Engineer: The site on this YopX family protein from Streptococcus equi mixes an exposed strand edge, hydrophobic side chains and charges of both signs. How does a minibinder cover the greasy parts while satisfying the polar groups around them?

The target: MNKEFRVWDSLCKEMNLVEIINYEDSKIYPFCKEGFKRIMHFDEAVLMQLAYYDDNVVIYDKDILRDSNSGKLGVVVYSYKHCVWKVITQTKDELLFDWLDCDVVGNAYENPELLKGIW

The starting binder: NSEKEIEIEFTEPLSEEVLEKLRKFAEENIKIIKSKSGDDIFKYILYKEGKKYTLKFIPIGKDATDKDKESLYDKFKDFLKSLQ

Predicted starting complex, target first:
Amino acid sequence: MNKEFRVWDSLCKEMNLVEIINYEDSKIYPFCKEGFKRIMHFDEAVLMQLAYYDDNVVIYDKDILRDSNSGKLGVVVYSYKHCVWKVITQTKDELLFDWLDCDVVGNAYENPELLKGIW
Amino acid sequence: NSEKEIEIEFTEPLSEEVLEKLRKFAEENIKIIKSKSGDDIFKYILYKEGKKYTLKFIPIGKDATDKDKESLYDKFKDFLKSLQ
């Protein structure tokens, strides 16, 4: 299963893994979950790229992380200015590679309530 | 004011019983959802390509809102749970 992207369906409020991004018809085809899938138009979809993975953790764009030592929360974003993945916290922007001892506790689309402590 | 359809692909074969219930669901729900002026705002198609069925709800004109689409999709999900 390709895990390069996940997609938020803004119409149906559902998160899915992406099977196909079709630029000719402007549609995103998610992997099926329960015998069916909704085919999304680009305007209905927010794509989120895989930022990091290893044997212990899988981290996507807009994931909300909890640092294992401090309990501090941060949200994963890509910095186009610096060409690097960052974690945005209440106090400062940090490098994702400095946050790999963490738990993924949610994401900005399924858990917007967690963002109150960050931005 | 979205002109884009709701497109649903079924990944497993559907029995004739389920297909008939699906047709009735679609027909009944497009009759209930109306514009402010009382006009139909959706039509539907249900077709098979290979072994997979596709259901589409297609806006008529520009009157269907994103809220109308959300409501129709939520009813569809409830309908599927009722088949369990």

Analyst: The binder lays its first strand along the target's edge and its second helix across the neighbouring side chains. Every structure and outcome here is a model's prediction, not a laboratory measurement. Each step is compared with the template, the best design so far.

Engineer: What does E12Q do, in the loop after the first strand?

Analyst: It is predicted to be tolerated, with no gain, so the template stays. Either side chain only grazes target G35. Elsewhere, binder E5 loses its salt bridge to target K27.

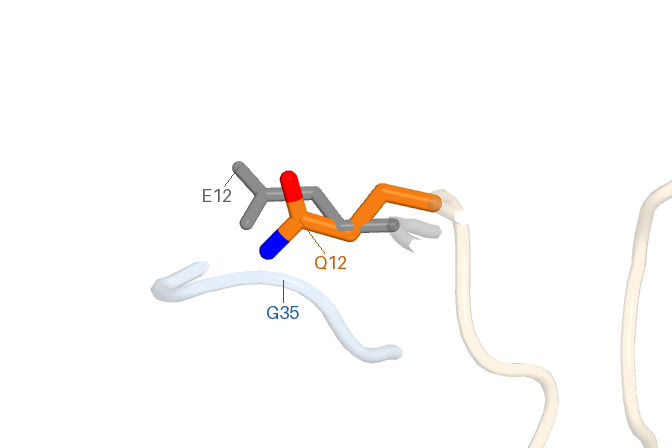
E12Q near target G35, with the old side chain gray, the new one orange and target residues blue. Here and below, any dashes link polar atoms that lie close in one sampled model; the text follows the consensus of the predictions, so the two can differ.

Engineer: And E9R with F10V, in that strand?

Analyst: The pair is predicted to be severely damaging. In the template, E9 pairs with target K37 through both backbone and charge, and F10 rests on target F36. The mutant cannot be placed reliably, so neither mutation can be singled out.

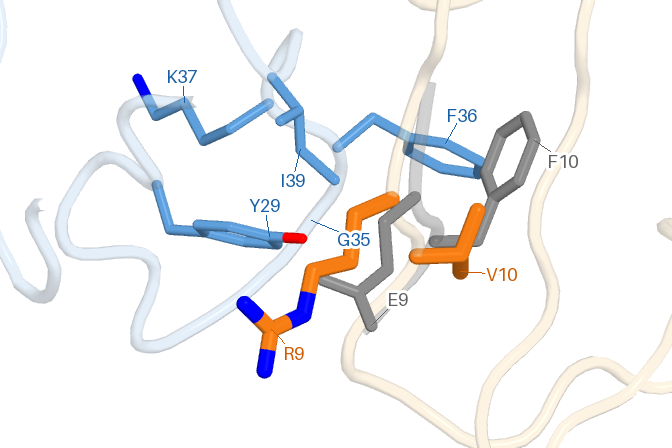
E9R and F10V with target F36, K37 and I39.

Engineer: What about E7R in the strand, with Y73L in the second helix?

Analyst: That design is predicted to bind more weakly. Position 7 keeps its backbone hydrogen bond to target I39, but a salt bridge with target K27 becomes a meeting of positive charges. L73 still touches target C12 and R38 and adds L11. Repulsion is a plausible cause, though either mutation may contribute.

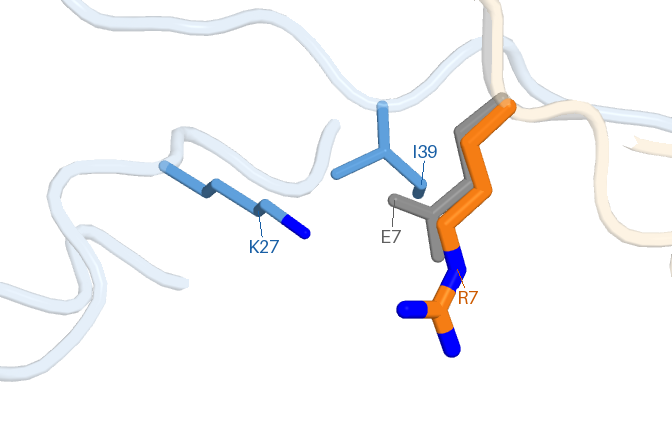
E7R with target K27 and I39.

Engineer: Then E9Q, with D78K in the second helix?

Analyst: This is a better predicted binder and becomes the template. Q9 gives up the salt bridge to target K37, keeps the backbone bond and adds contact with target I39. Position 78 has no lasting target contact before or after, but this step alone cannot divide the credit.

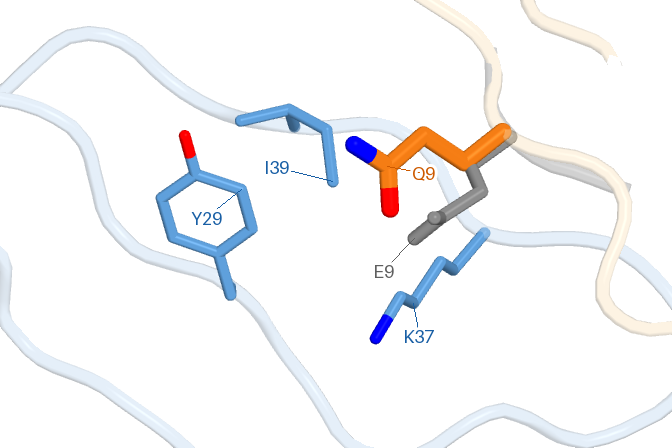
E9Q with target Y29, K37 and I39.

Engineer: How do E7M and the helix mutation K77A fare?

Analyst: They are predicted to be damaging. M7 lies against target K27 without complementing its charge, and A77 cannot reach target E14. Each mutation removes a salt bridge, and either loss could matter.

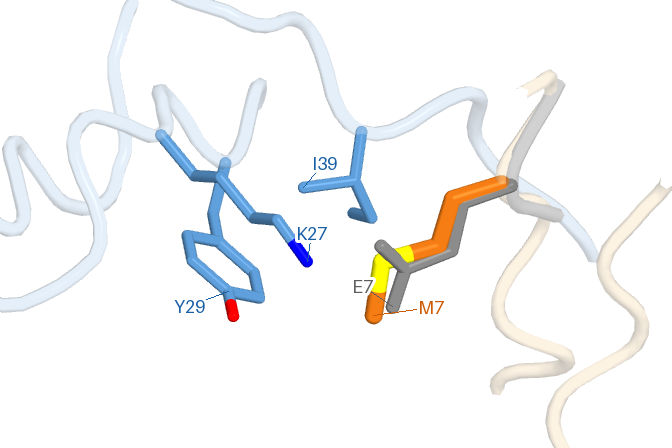
E7M with target K27, Y29 and I39.

Engineer: And I6V with Q9R, both in the first strand?

Analyst: The result is a poorer predicted binder. Position 6 stays marginal to the interface, and R9 keeps glutamine's contacts, while binder E70 leaves target L11. A positive charge near target K37 may be unwelcome, but the contacts give no clear explanation.

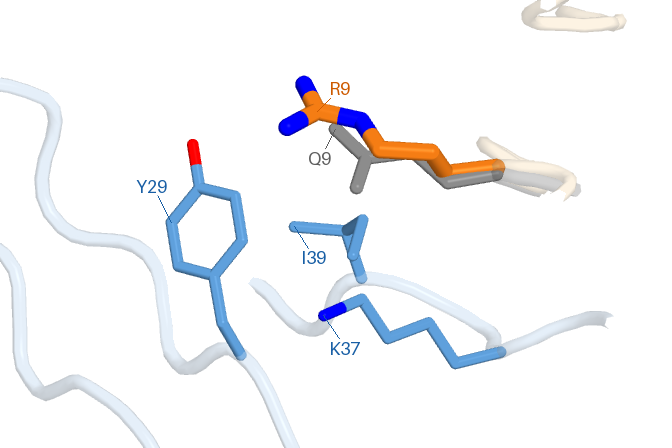
Q9R with target Y29, K37 and I39.

Engineer: What does E5R do, in the loop before the strand?

Analyst: The design is predicted to bind much more weakly. The template's E5 forms a salt bridge with target K27, whereas arginine only brushes target R38 and E44. Reversing the charge probably removes an attraction without supplying a substitute.

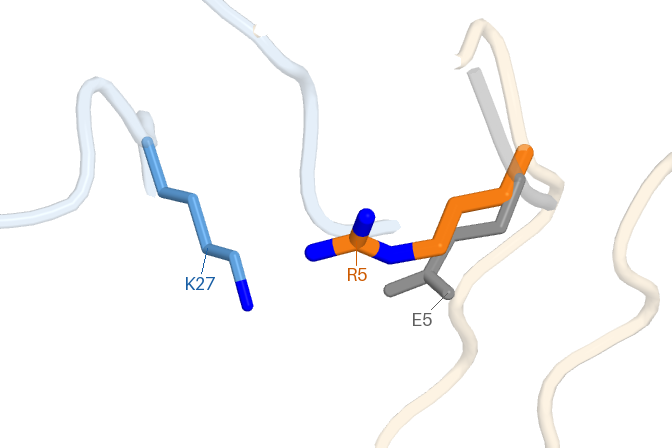
E5R with target K27.

Engineer: What about K4E in that loop, with Q9E?

Analyst: Binding is less likely, by the model. Position 4 loses its salt bridge to target D43 and its contact with E44, both acids being unsuitable neighbours for glutamate. E9 regains the bridge to target K37, so restoring that ion pair is not enough here.

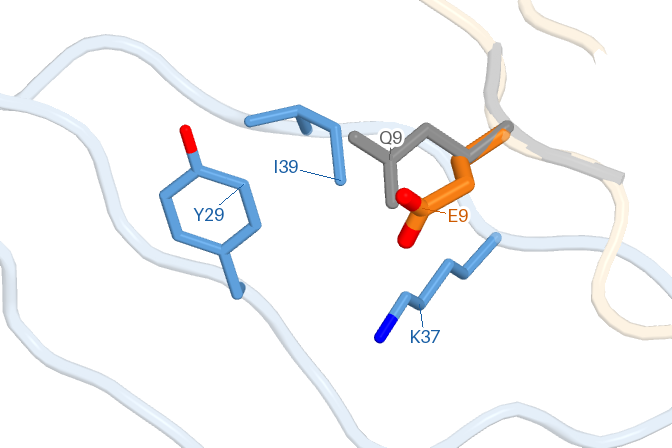
Q9E with target Y29, K37 and I39.

Engineer: And E5Q?

Analyst: It is predicted to be damaging. Q5 makes a backbone hydrogen bond to target R38 but loses the bridge to target K27. Acid ahead of neutral, and neutral ahead of base, suggests a preference for negative charge here.

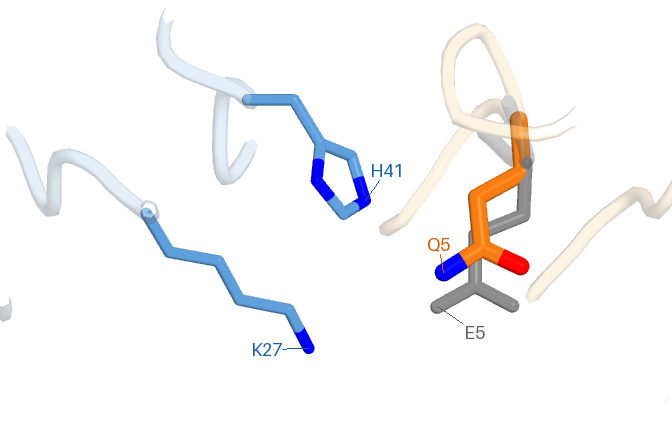
E5Q with target K27 and H41.

Engineer: What happens with E70R, in the second helix?

Analyst: The design is predicted to bind more tightly and becomes the template. Glutamate simply rests on target L11. Arginine hydrogen-bonds to that residue's backbone and lies along target C12 and K13, apparently outweighing the like charge of K13. Binder Y73 also gains a hydrogen bond to target E14, and the backbone of binder E5 gains one to target R38.

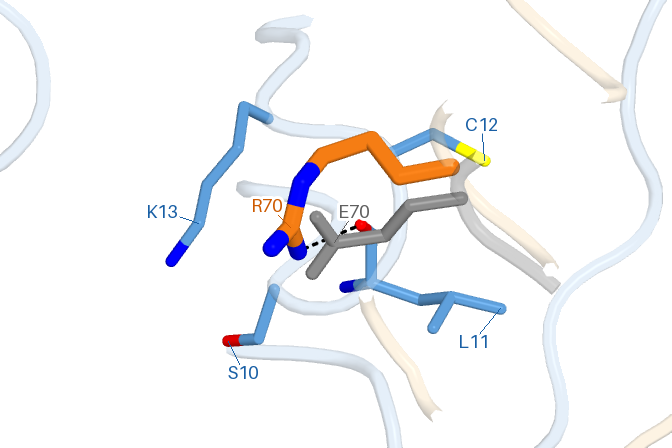
E70R with target L11, C12 and K13.

Engineer: And I30V, in the first helix?

Analyst: Predicted binding is about the same, and the mutation is not kept. Neither side chain has a stable contact with the target.

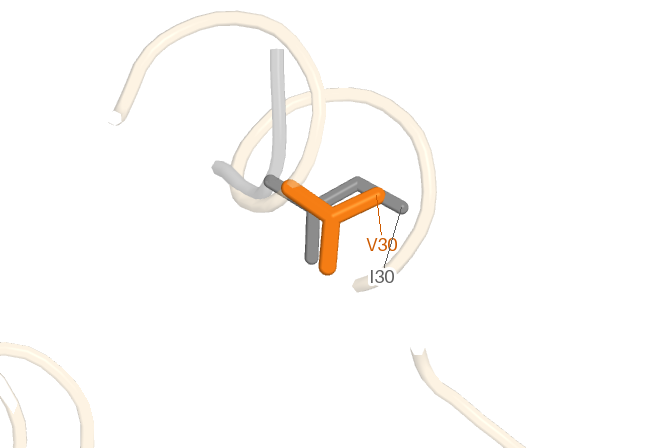
I30V, with no target residue close enough to draw.

Engineer: How about K69D with Y73F, in the second helix?

Analyst: That is a much poorer predicted binder. D69 still touches target L11, and F73 keeps the ring's packing, but without a hydroxyl it cannot hydrogen-bond to target E14. Binder R70 also loses its bond to the L11 backbone. These polar losses may explain the drop, though the mutations are not separated.

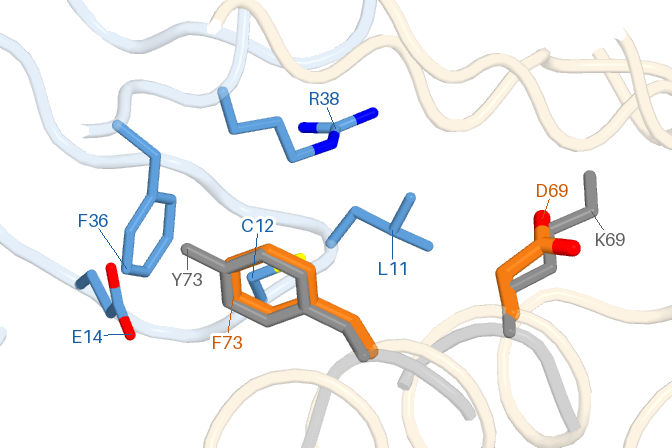
Y73F and K69D with target L11, E14, F36 and R38.

Engineer: What does K77N do?

Analyst: It is predicted to be highly damaging. Lysine lays its long chain on target F36 and offers its charge to target E14. Short, neutral asparagine hardly reaches either, suggesting that length and charge both count.

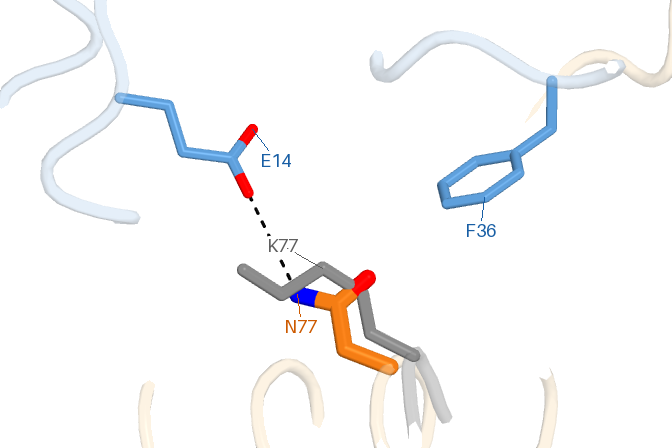
K77N with target E14 and F36.

Engineer: And I8Y, in the first strand?

Analyst: The model makes binding far less likely. Tyrosine keeps contact with target F36 and adds target R38, but binder Y73 and F76 both lose F36. The larger ring probably crowds the helix away from this shared partner.

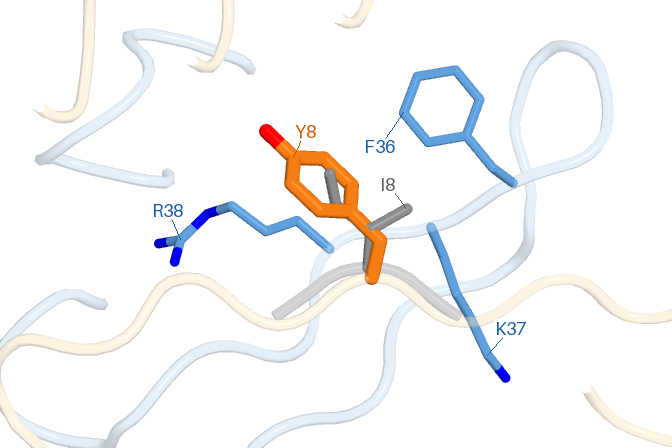
I8Y with target F36, K37 and R38.

Engineer: What about K69M with L80Y, both in the second helix?

Analyst: The pair is predicted to be advantageous, and both enter the template. Their partners are unchanged: target L11 for position 69 and target F36 for 80. Uncharged methionine may suit leucine better, and tyrosine may offer phenylalanine a broader surface, but neither effect is isolated. Binder T11 also gains contact with target K37.

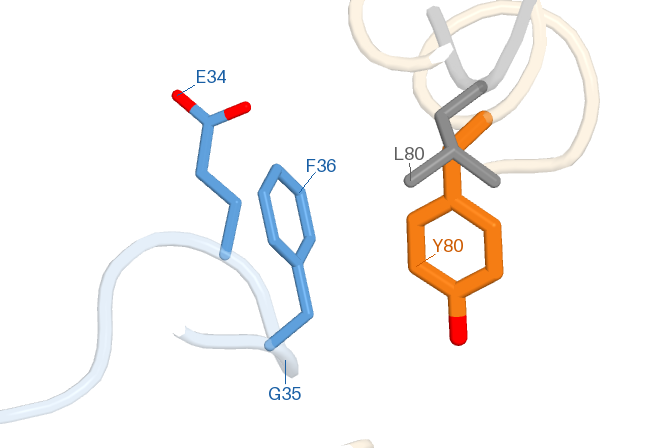
L80Y with target E34, G35 and F36.

Engineer: Then Y73I?

Analyst: That design is predicted to bind more weakly. Isoleucine touches target L11 and C12 but gives up target E14, F36 and R38, including the hydrogen bond to E14. It seems too short and nonpolar to span this patch.

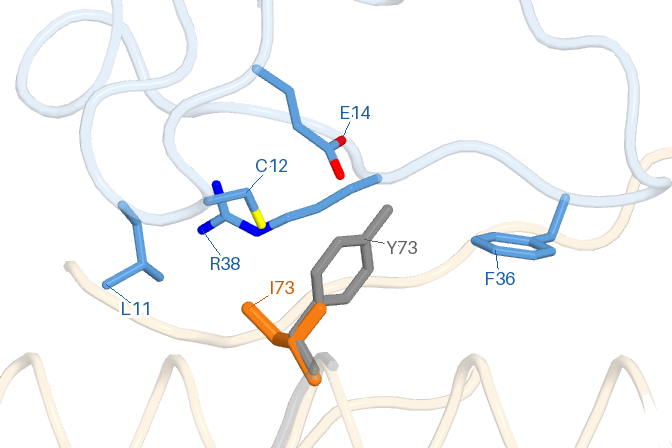
Y73I with target L11, C12, E14, F36 and R38.

Engineer: How does E7P fare?

Analyst: It is predicted to be severely damaging. The salt bridge to target K27 disappears, and binder Q9 stops packing against target K37. A backbone bond to target I39 survives, but proline lacks an amide hydrogen and restricts the backbone, which probably strains the strand pairing.

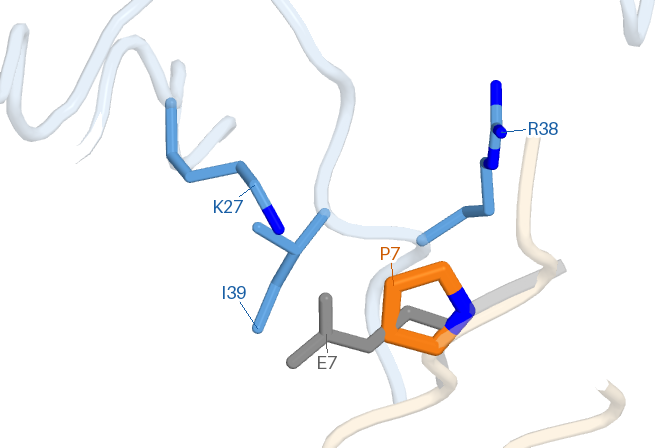
E7P with target K27, R38 and I39.

Engineer: And E7Q with K81M, in the strand and second helix respectively?

Analyst: They are predicted to be tolerated, and the template stays. Q7 replaces the salt bridge to target K27 with a hydrogen bond, while binder E5 picks up a bridge to that lysine. M81 settles against target E34, which K81 only skims. Compensation may hide a cost.

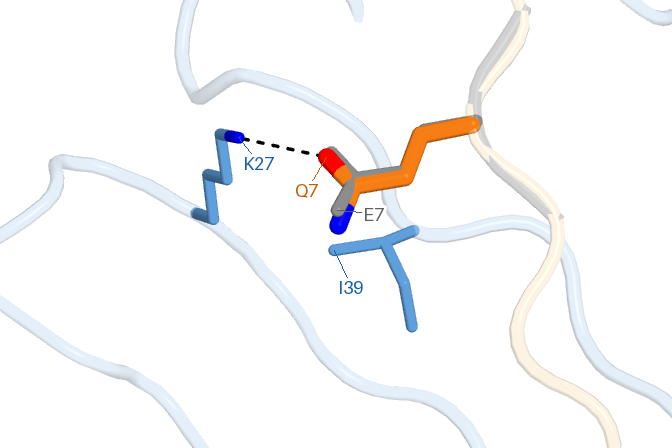
E7Q with target K27 and I39.

Engineer: What about Q9Y with F10H?

Analyst: This is a far poorer predicted binder. Y9 adds a hydrogen bond to the backbone of target P30, and H10 touches target G35 as well as F36. However, binder T11 loses its side-chain bond to G35 and its contact with target K37. A disturbed loop or a more polar ring against F36 could be responsible.

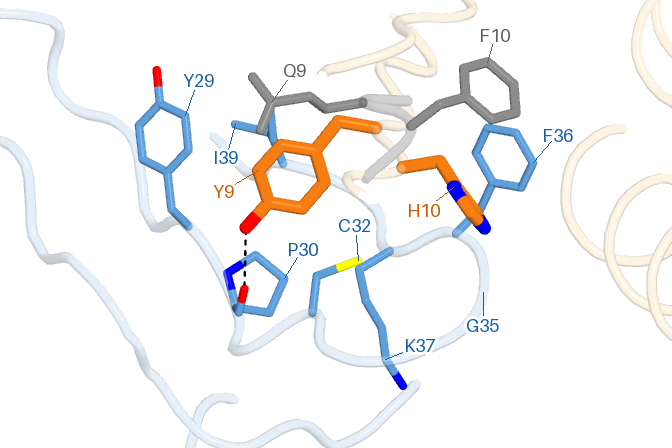
Q9Y and F10H with target P30, G35, F36 and K37.

Engineer: Which design is best overall?

Analyst: The one carrying E9Q, K69M, E70R, D78K and L80Y. It is predicted to bind much more tightly than the start, with a confidently modelled interface.

Its sequence: NSEKEIEIQFTEPLSEEVLEKLRKFAEENIKIIKSKSGDDIFKYILYKEGKKYTLKFIPIGKDATDKDMRSLYDKFKKFYKSLQ

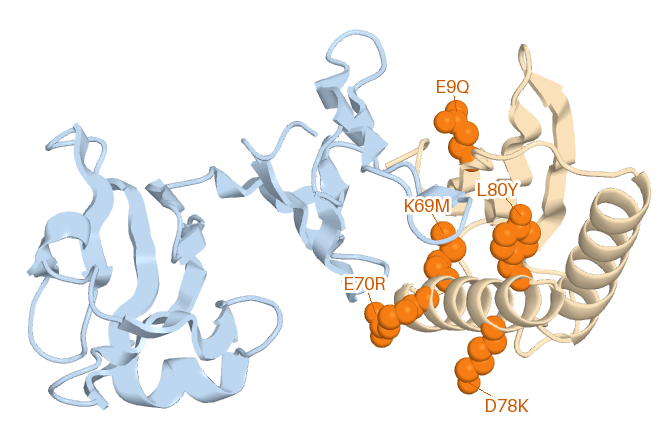
The final complex, with the target pale blue, the binder pale orange and side chains that differ from the start as orange spheres.

Engineer: So what does this target want from a binder?

Analyst: The predictions favor backbone pairing from binder positions 7, 9 and 11 to target I39, K37 and G35. Alongside it, they favor an acid at 5, an acid or possibly an amide at 7 for target K27, and probably glutamine at 9. Target F36 is enclosed by binder I8, F10, F76 and Y80.

On the helix, they favor arginine at 70 for the backbone of target L11, perhaps methionine at 69 for its side chain, and tyrosine at 73 with lysine at 77, each serving both target E14 and F36. They disfavor positive charge near target K27, proline at 7, a bulky ring at 8 and shorter side chains at 73 or 77. Replacing F10 also looks risky, although that evidence comes only from paired mutations.